# Shaping a nanobody against a Streptomyces peptidase inhibitor

A tryptophan, with its broad double ring, sits one residue from the end of this Streptomyces peptidase inhibitor. It lies in a patch of strands and loops that faces the binder, a nanobody of 120 residues.

Target sequence: MRMRLFALLGATLIATLPLTTQTASAATRCASGKICTWQKADFGGTKHTYGKDNGCYPRSGRSVSNQSGKLITVYKDASCYGSHFDIKPGHYSDKTPWPVKSMAVWG

Starting nanobody: DVQLVESGGGLVQAGGSLGLSCAASGTIFKFYIMGWYRQAPGKQREMVATSYNNGGTDYADSAKGRFTISRDNAKNTVYLQMNSLKPEDTAVYYCNYHRFINPYHNKRYWGQGTQVTVSS

Predicted complex (target, then binder):
């Protein structure tokens, strides 16, 4: 998991890249109560938005935002199998170590 | 807890079809997935097909277009329809049940397996 840090000077409305904080675009681009995945790292490419029902789901991506309020686990393989790591409520990954193929939502 | 019974295996000629079923019994938790895995002699067990909570499915590349997984939630039963069978499909087929309650008490269950043999 990587955090990206940029500093901006001046009063511009184009972009705000706060130093030392989590990427604001990941938090603002995934609604409360939802789980979001992106095809590319850094919340790029095709975005998918999912609900928070418990279970295992075929969900793919290279970046993930967990705004569901529940613990989730992302997996390298289908069927919630293989290498995995947890993403806590309110947290996100700007680049997963491998392409995600499945996701568990825990109750 | 949970017991799985596979059935429907057997001997079939290449190009033929075979249907497998797996019934789950015992204490069934509603947030679960079921799937089919197979193991050929000298090989590791591999996923063949998975039926997810939302009705979605996944298939191994070797199974896509030939195999169809389905399930009957009222009977807690999963099915695998296998068409256009090849000798390479010869394996013991295992049913799998995996529930999603709590990551510290997560458990997967396996059947004893059913043999599928595809002759040339």
């Amino acid at each position: 998991m990587r955090m990206r840090l940029f500093a901006l000077l001046g009063a511009t409305l184009i972009a705000t890249l706060p130093l030392t904080t989590q990427t604001a675009s990941a938090a603002t681009r995934c609604a409360s109560g939802k789980i979001c995945t992106w095809q590319k790292a850094d919340f790029g490419g095709t975005k998918h938005t999912y609900g928070k029902d418990n279970g295992c789901y075929p969900r793919s991506g290279r970046s993930v935002s967990n705004q569901s309020g529940k613990l989730i686990t992302v997996y390298k393989d289908a069927s919630c199998y293989g290498s995995h790591f947890d993403i806590k409520p309110g947290h996100y990954s700007d680049k997963t170590p491998w392409p995600v193929k499945s996701m568990a939502v825990w109750g | 807890d949970v017991q799985l019974v596979e059935s429907g295996g057997g001997l079939v000629q290449a190009g033929g079809s075979l249907g497998l079923s797996c019934a789950a019994s015992g204490t069934i938790f509603k947030f679960y997935i079921m799937g089919w895995y197979r193991q050929a002699p000298g090989k590791q067990r591999e996923m063949v097909a998975t039926s997810y909570n939302n009705g979605g499915t996944d298939y191994a590349d070797s199974a896509k277009g030939r195999f169809t997984i389905s399930r009957d939630n009222a009977k807690n039963t999963v099915y695998l329809q296998m068409n256009s069978l090849k000798p390479e499909d010869t394996a013991v087929y295992y049913c799998n049940y995996h529930r999603f309650i709590n990551p510290y008490h997560n458990k997967r269950y396996w059947g004893q397996g059913t043999q599928v043999t595809v002759s040339s």

Every verdict here comes from scoring a predicted complex, so structures and outcomes alike are computed, not measured. Numbering runs sequentially along each chain, without an antibody scheme. Each round makes swaps in the working design, the best nanobody so far, and is compared with it.

## Round 1: Asn106→Phe

What happens when a phenyl ring replaces the binder's Asn106, a CDR3 residue that just grazes target Trp106?

The variant scores below the working design, and no reliable binding pose emerges. Aromatic rings often pair well, but this position may lack room for one.

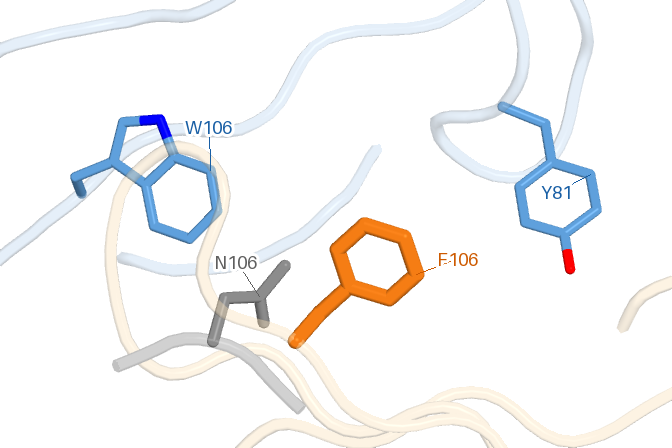
Asn106→Phe near target Tyr81 and Trp106, with the old side chain gray, the new one orange and target residues blue. Throughout, dashed lines are the polar contacts of just the one model drawn; some don't hold up in repeat predictions, and the text doesn't count them.

## Round 2: Phe31→Gln/Asn106→Tyr

In CDR1, Phe31 rests against target Asn54, while the binder's Asn106 brushes target Trp106. How do glutamine and tyrosine fare in their places?

Together they score below the working design and leave the pose uncertain. Either the lost ring at 31 or the added bulk at 106 could be responsible.

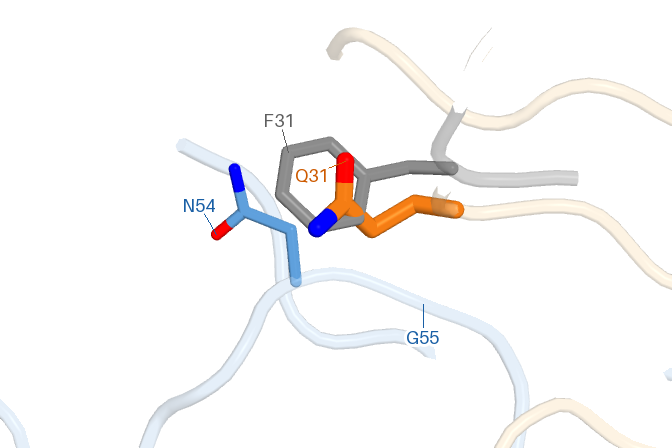
Phe31→Gln beside target Asn54 and Gly55.

## Round 3: Phe100→Val

Phe100 of CDR3 lies against target Gly55, Cys56, Cys80, Ala104 and Trp106. What does a smaller hydrophobic side chain do here?

Valine scores below phenylalanine, with no dependable pose. It is probably too short to span this largely nonpolar surface.

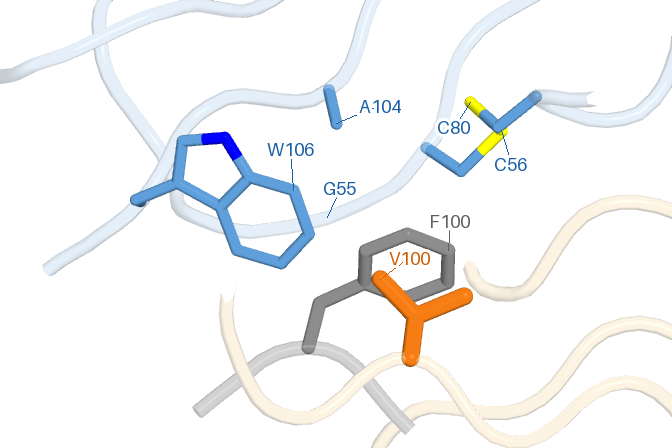
Phe100→Val with target Gly55, Cys56, Cys80, Ala104 and Trp106.

## Round 4: Phe100→Ile

Isoleucine is one carbon larger than valine. Can it take over Phe100's contacts, from target Gly55 across to Trp106?

It too scores below the working design, and the pose is again unresolved. Hydrophobicity alone seems insufficient, which suggests that the ring's size and flat shape matter.

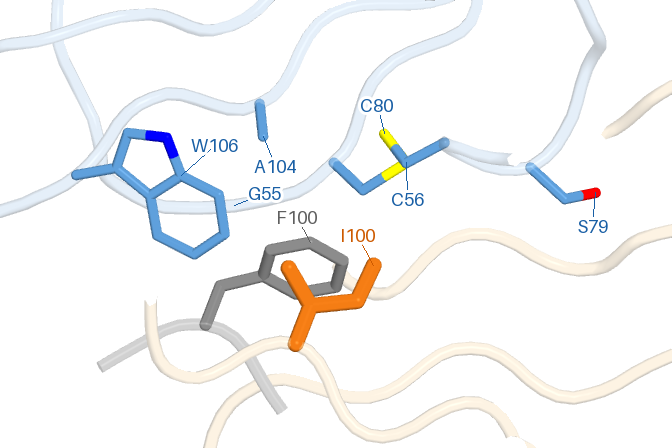
Phe100→Ile among target Gly55, Cys56, Ser79, Cys80, Ala104 and Trp106.

## Round 5: His105→Lys

His105 in CDR3 has no persistent contact with the target. Does changing it to lysine matter?

The swap scores above the working design and is carried forward. Lysine makes no lasting contact either, so the contacts do not explain the gain.

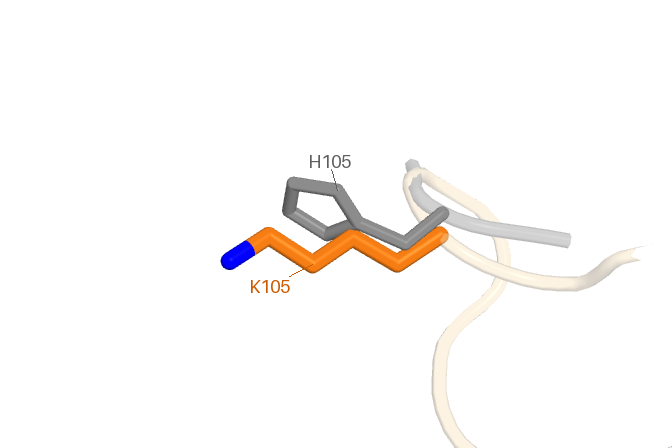
His105→Lys, with no target residue close enough to be drawn.

## Round 6: Asn53→Asp/Ile101→Asn

The binder's Asn53, in CDR2, sits against target Gly55 and Tyr57 and hydrogen-bonds to the backbone of Cys56. In CDR3, Ile101 shares a backbone hydrogen bond with target Gly107. What follows from putting aspartate at 53 and asparagine at 101?

The pair scores far below the working design and yields no trustworthy pose. A charge pressed against the target's strand may be costly, or the swap at 101 may unsettle CDR3. This round cannot separate the two.

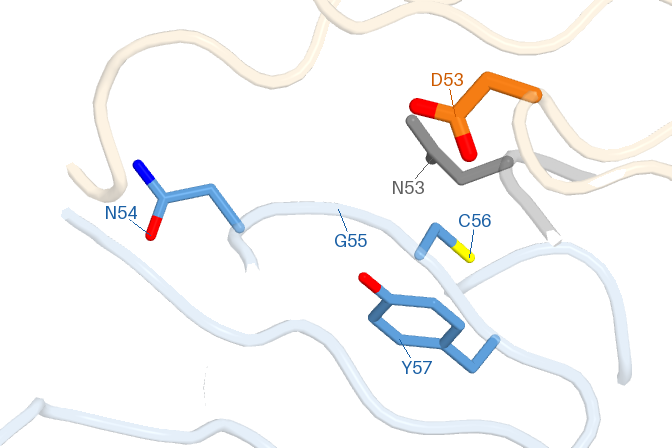
Asn53→Asp next to target Asn54, Gly55, Cys56 and Tyr57.

## Round 7: Asn54→Asp/Pro103→Arg

The binder's Asn54, in CDR2, leans on target Tyr57, and Pro103, in CDR3, touches target Leu71 and Trp106. How does the interface respond to a charge at each position?

This variant scores above the working design, and both swaps stay. Asp54 still leans on Tyr57. Arg103 keeps proline's contacts and adds hydrogen bonds to target Thr73 and His84, plus a salt bridge with Asp86.

Arginine suits such a spot, since its hydrocarbon stem can lie against nonpolar residues while its charged tip reaches polar ones. It is the likelier source of the gain, though neither swap is tested alone.

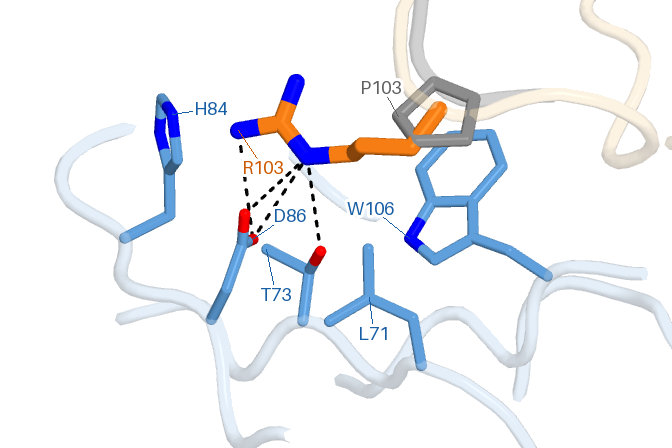
Pro103→Arg with target Leu71, Thr73, His84, Asp86 and Trp106.

## Round 8: Tyr52→Phe/Asp58→Phe

In CDR2, Tyr52 contacts target Cys56, Tyr57, Pro58 and Ser79, and hydrogen-bonds to the Ser79 backbone. The binder's Asp58 touches target Ala78. What if both become phenylalanine?

The result scores far below the working design, without a settled pose. Phenylalanine lacks the hydroxyl that tyrosine offers to Ser79, and a ring at 58 may crowd the same target loop. Either could account for the drop.

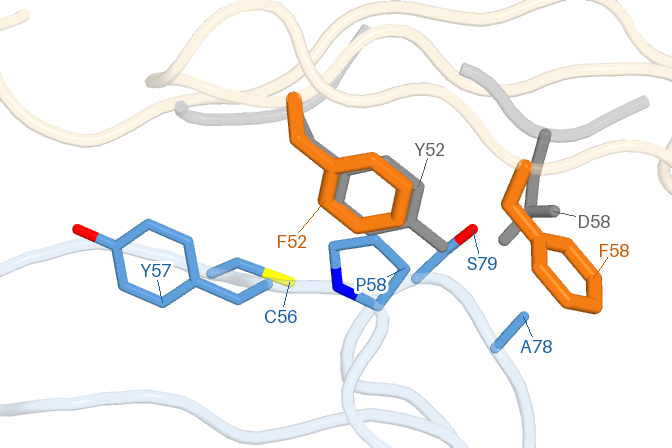
Tyr52→Phe/Asp58→Phe near target Cys56, Tyr57, Pro58, Ala78 and Ser79.

## Round 9: Phe100→Arg

Phe100 covers the target's Gly55, Cys56, Cys80, Ala104 and Trp106, and in the working design its backbone hydrogen-bonds to target Asn54. How does arginine do here?

It scores far below phenylalanine, and the prediction finds no convincing pose. The patch that the ring covers offers no acidic partner, so arginine would presumably bury its charge while also fitting less well.

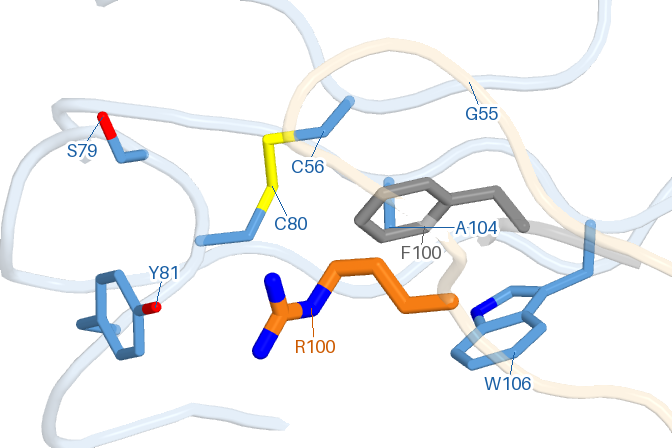
Phe100→Arg with target Gly55, Cys56, Ser79, Cys80, Tyr81, Ala104 and Trp106.

## Round 10: Ile33→Asn/Arg103→Val

Ile33 of CDR1 touches target Cys56. Arg103 lies along target Leu71 and Trp106 and bonds with Thr73, His84 and Asp86. What is the effect of asparagine at 33 and valine at 103?

The combination scores far below the working design, with its placement on the target in doubt. Valine cannot make arginine's polar bonds, and asparagine is a less natural neighbor for a nonpolar cysteine. Proline also lacks those bonds yet gives a pose, so their loss may not be the whole explanation.

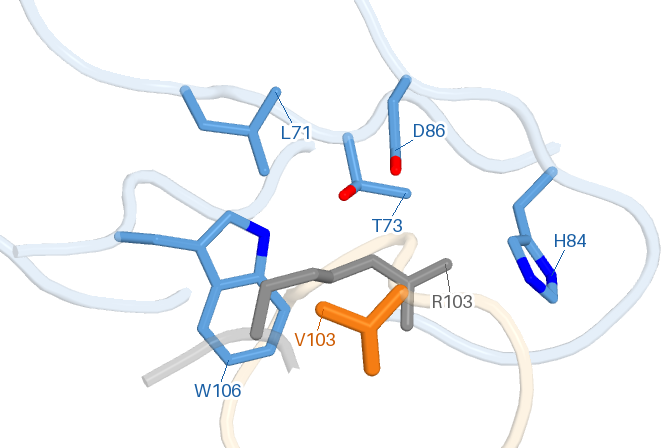
Arg103→Val, laid onto the earlier design's pose, with target Leu71, Thr73, His84, Asp86 and Trp106.

## Round 11: Asn53→Thr/Tyr104→Leu

The binder's Asn53 lies against target Gly55 and Tyr57, and both its backbone and side chain hydrogen-bond to the Cys56 backbone. Tyr104, in CDR3, only skims target Leu71 and Asp86. How do threonine at 53 and leucine at 104 compare?

They score far above the working design, and both are kept. Thr53 preserves all of asparagine's contacts, while Leu104 has no regular contact with the target.

The contacts alone leave so large a gain unexplained. Compact threonine may hold the same bonds with less flexibility, or removing tyrosine may let CDR3 settle, but neither swap can claim the credit.

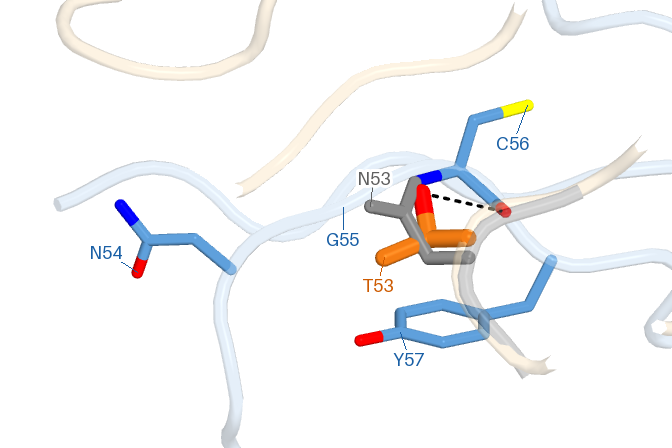
Asn53→Thr against target Asn54, Gly55, Cys56 and Tyr57.

## Round 12: Asn106→Leu

The binder's Asn106 now rests more fully on target Trp106. What about leucine, similar in shape but nonpolar?

Leucine scores far below the working design and gives no reliable pose. Since leucine has no ring, ring bulk cannot be the only issue at this position. Asparagine's small polar amide may fit the space or help shape the loop.

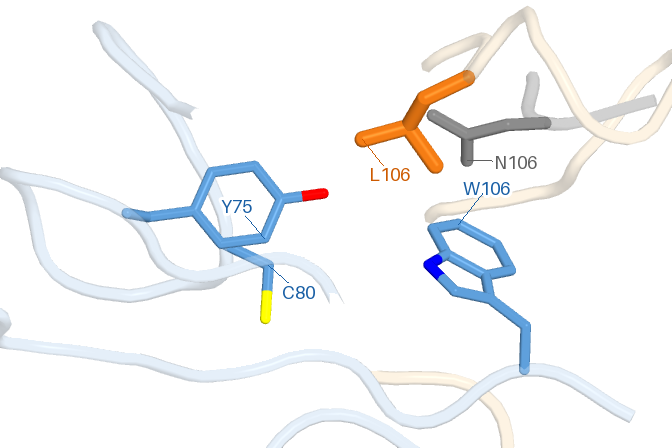
Asn106→Leu, laid onto the earlier design's pose, near target Tyr75, Cys80 and Trp106.

## Round 13: Phe100→Arg

Phe100 retains its contacts from target Gly55 to Trp106 and its backbone bond to target Asn54. With Thr53 and Leu104 in the binder, how does arginine fare?

Once more it scores far below the working design, with no clear pose. A flexible, charged side chain still appears ill suited to this nonpolar patch.

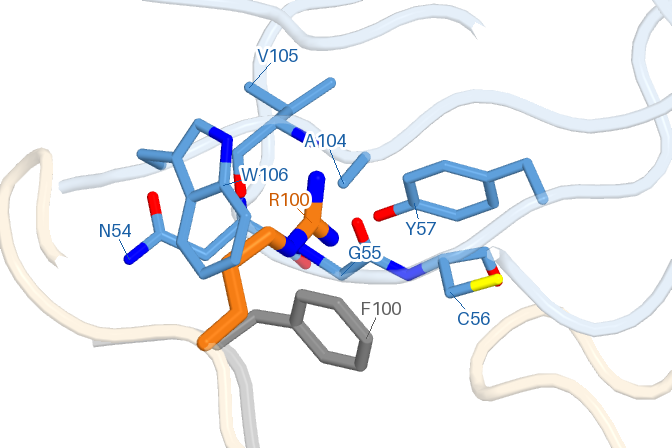
Phe100→Arg, laid onto the earlier design's pose, with target Asn54, Gly55, Cys56, Tyr57, Ala104, Val105 and Trp106.

## Round 14: Phe29→Ser

Phe29 in CDR1 makes glancing contact with target Asn54. What does shrinking it to serine do?

The variant scores about level with the working design, which keeps Phe29. Serine has no consistent target contact, so the ring's light touch apparently contributes little.

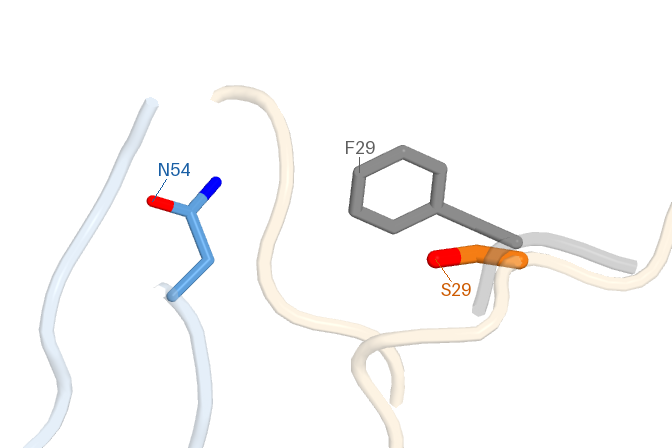
Phe29→Ser near target Asn54.

## Round 15: Asn106→Phe

The binder's Asn106 sits against target Trp106, and nearby CDR3 residues have changed since round 1. How does phenylalanine do in this setting?

It scores far below the working design, and its pose is undetermined. As with leucine, a larger, more hydrophobic side chain seems a poor substitute for the amide.

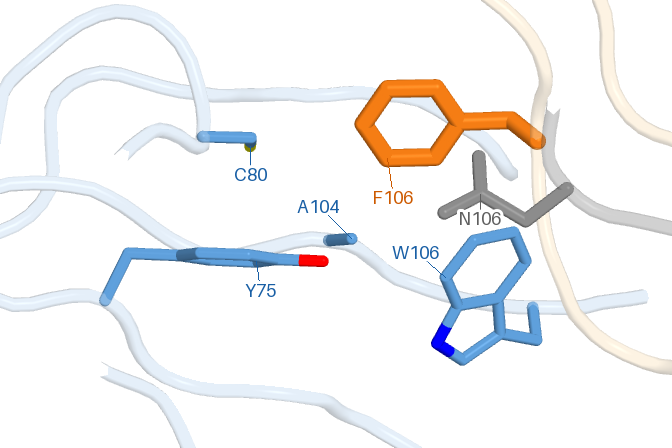
Asn106→Phe with target Tyr75, Cys80, Ala104 and Trp106.

## Round 16: Asn102→His

Asn102 in CDR3 just reaches target Trp106. What difference does histidine make?

The two versions score about the same, and Asn102 stays. Histidine brushes both Trp106 and Gly107 of the target, probably too lightly to matter.

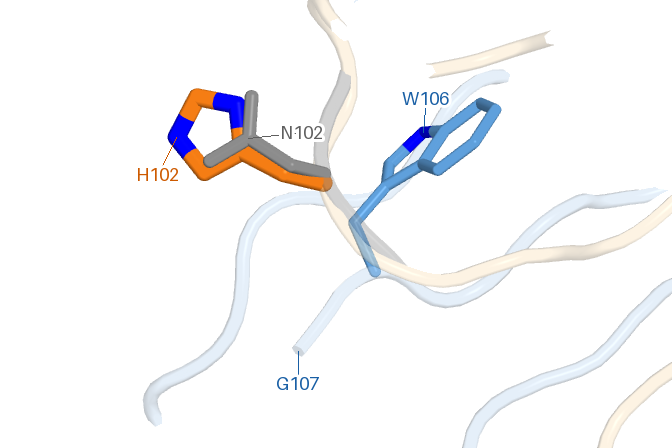
Asn102→His beside target Trp106 and Gly107.

## Round 17: Thr53→Phe

The binder's Thr53 fits against target Gly55 and Tyr57 and hydrogen-bonds to the Cys56 backbone. How does a ring fare beside Tyr57?

Phenylalanine scores far below threonine and holds no stable contact with the target. Its side chain cannot hydrogen-bond, and its bulk probably keeps CDR2 from approaching the strand.

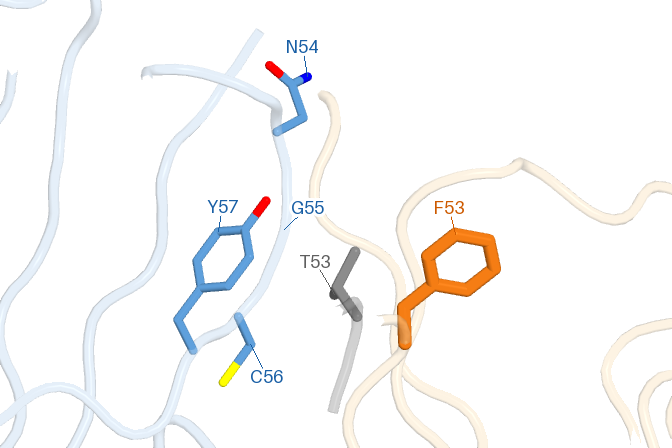
Thr53→Phe by target Asn54, Gly55, Cys56 and Tyr57.

## The resulting design

The best design is the one from round 11, carrying Asn53→Thr/Asn54→Asp/Pro103→Arg/Tyr104→Leu/His105→Lys. It scores far above the starting nanobody, and its interface is predicted with confidence.

Final nanobody: DVQLVESGGGLVQAGGSLGLSCAASGTIFKFYIMGWYRQAPGKQREMVATSYTDGGTDYADSAKGRFTISRDNAKNTVYLQMNSLKPEDTAVYYCNYHRFINRLKNKRYWGQGTQVTVSS

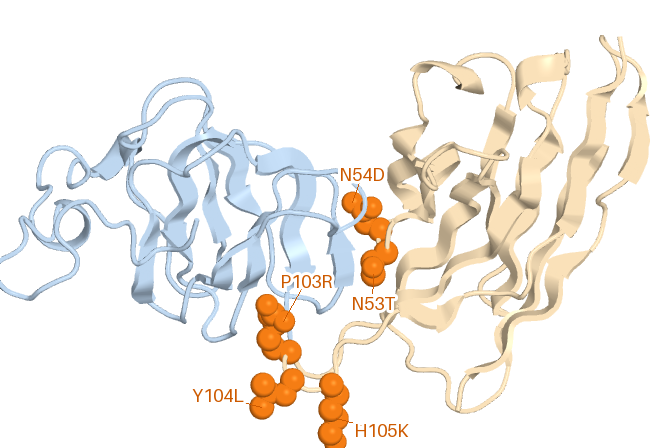
The whole final complex, with the target pale blue, the binder pale orange and side chains that differ from the start as orange spheres.

## What this target wants from a binder

The predictions favor phenylalanine at binder position 100, covering the nonpolar patch between target Cys56 and Trp106. Valine, isoleucine and arginine all score below it. At binder position 53, they favor a small, neutral hydrogen-bonding residue such as threonine against the Cys56 backbone, and disfavor a bulky ring.

Arginine at binder position 103 looks well matched to target Thr73, His84 and Asp86, although its benefit appears only in a paired swap. Binder position 106 does best with asparagine, and hydrophobic replacements are best avoided despite the neighboring tryptophan.

The binder's Phe31, Ile33, Tyr52, Asp58 and Ile101 are worth keeping, with the caveat that each is changed only alongside another residue. Thr50, which hydrogen-bonds to target Ser79, and Arg108, which touches target Tyr81, go untested. Binder positions 29 and 102 tolerate the swaps tried, while lysine at 105 improves predicted binding without any lasting contact with the target.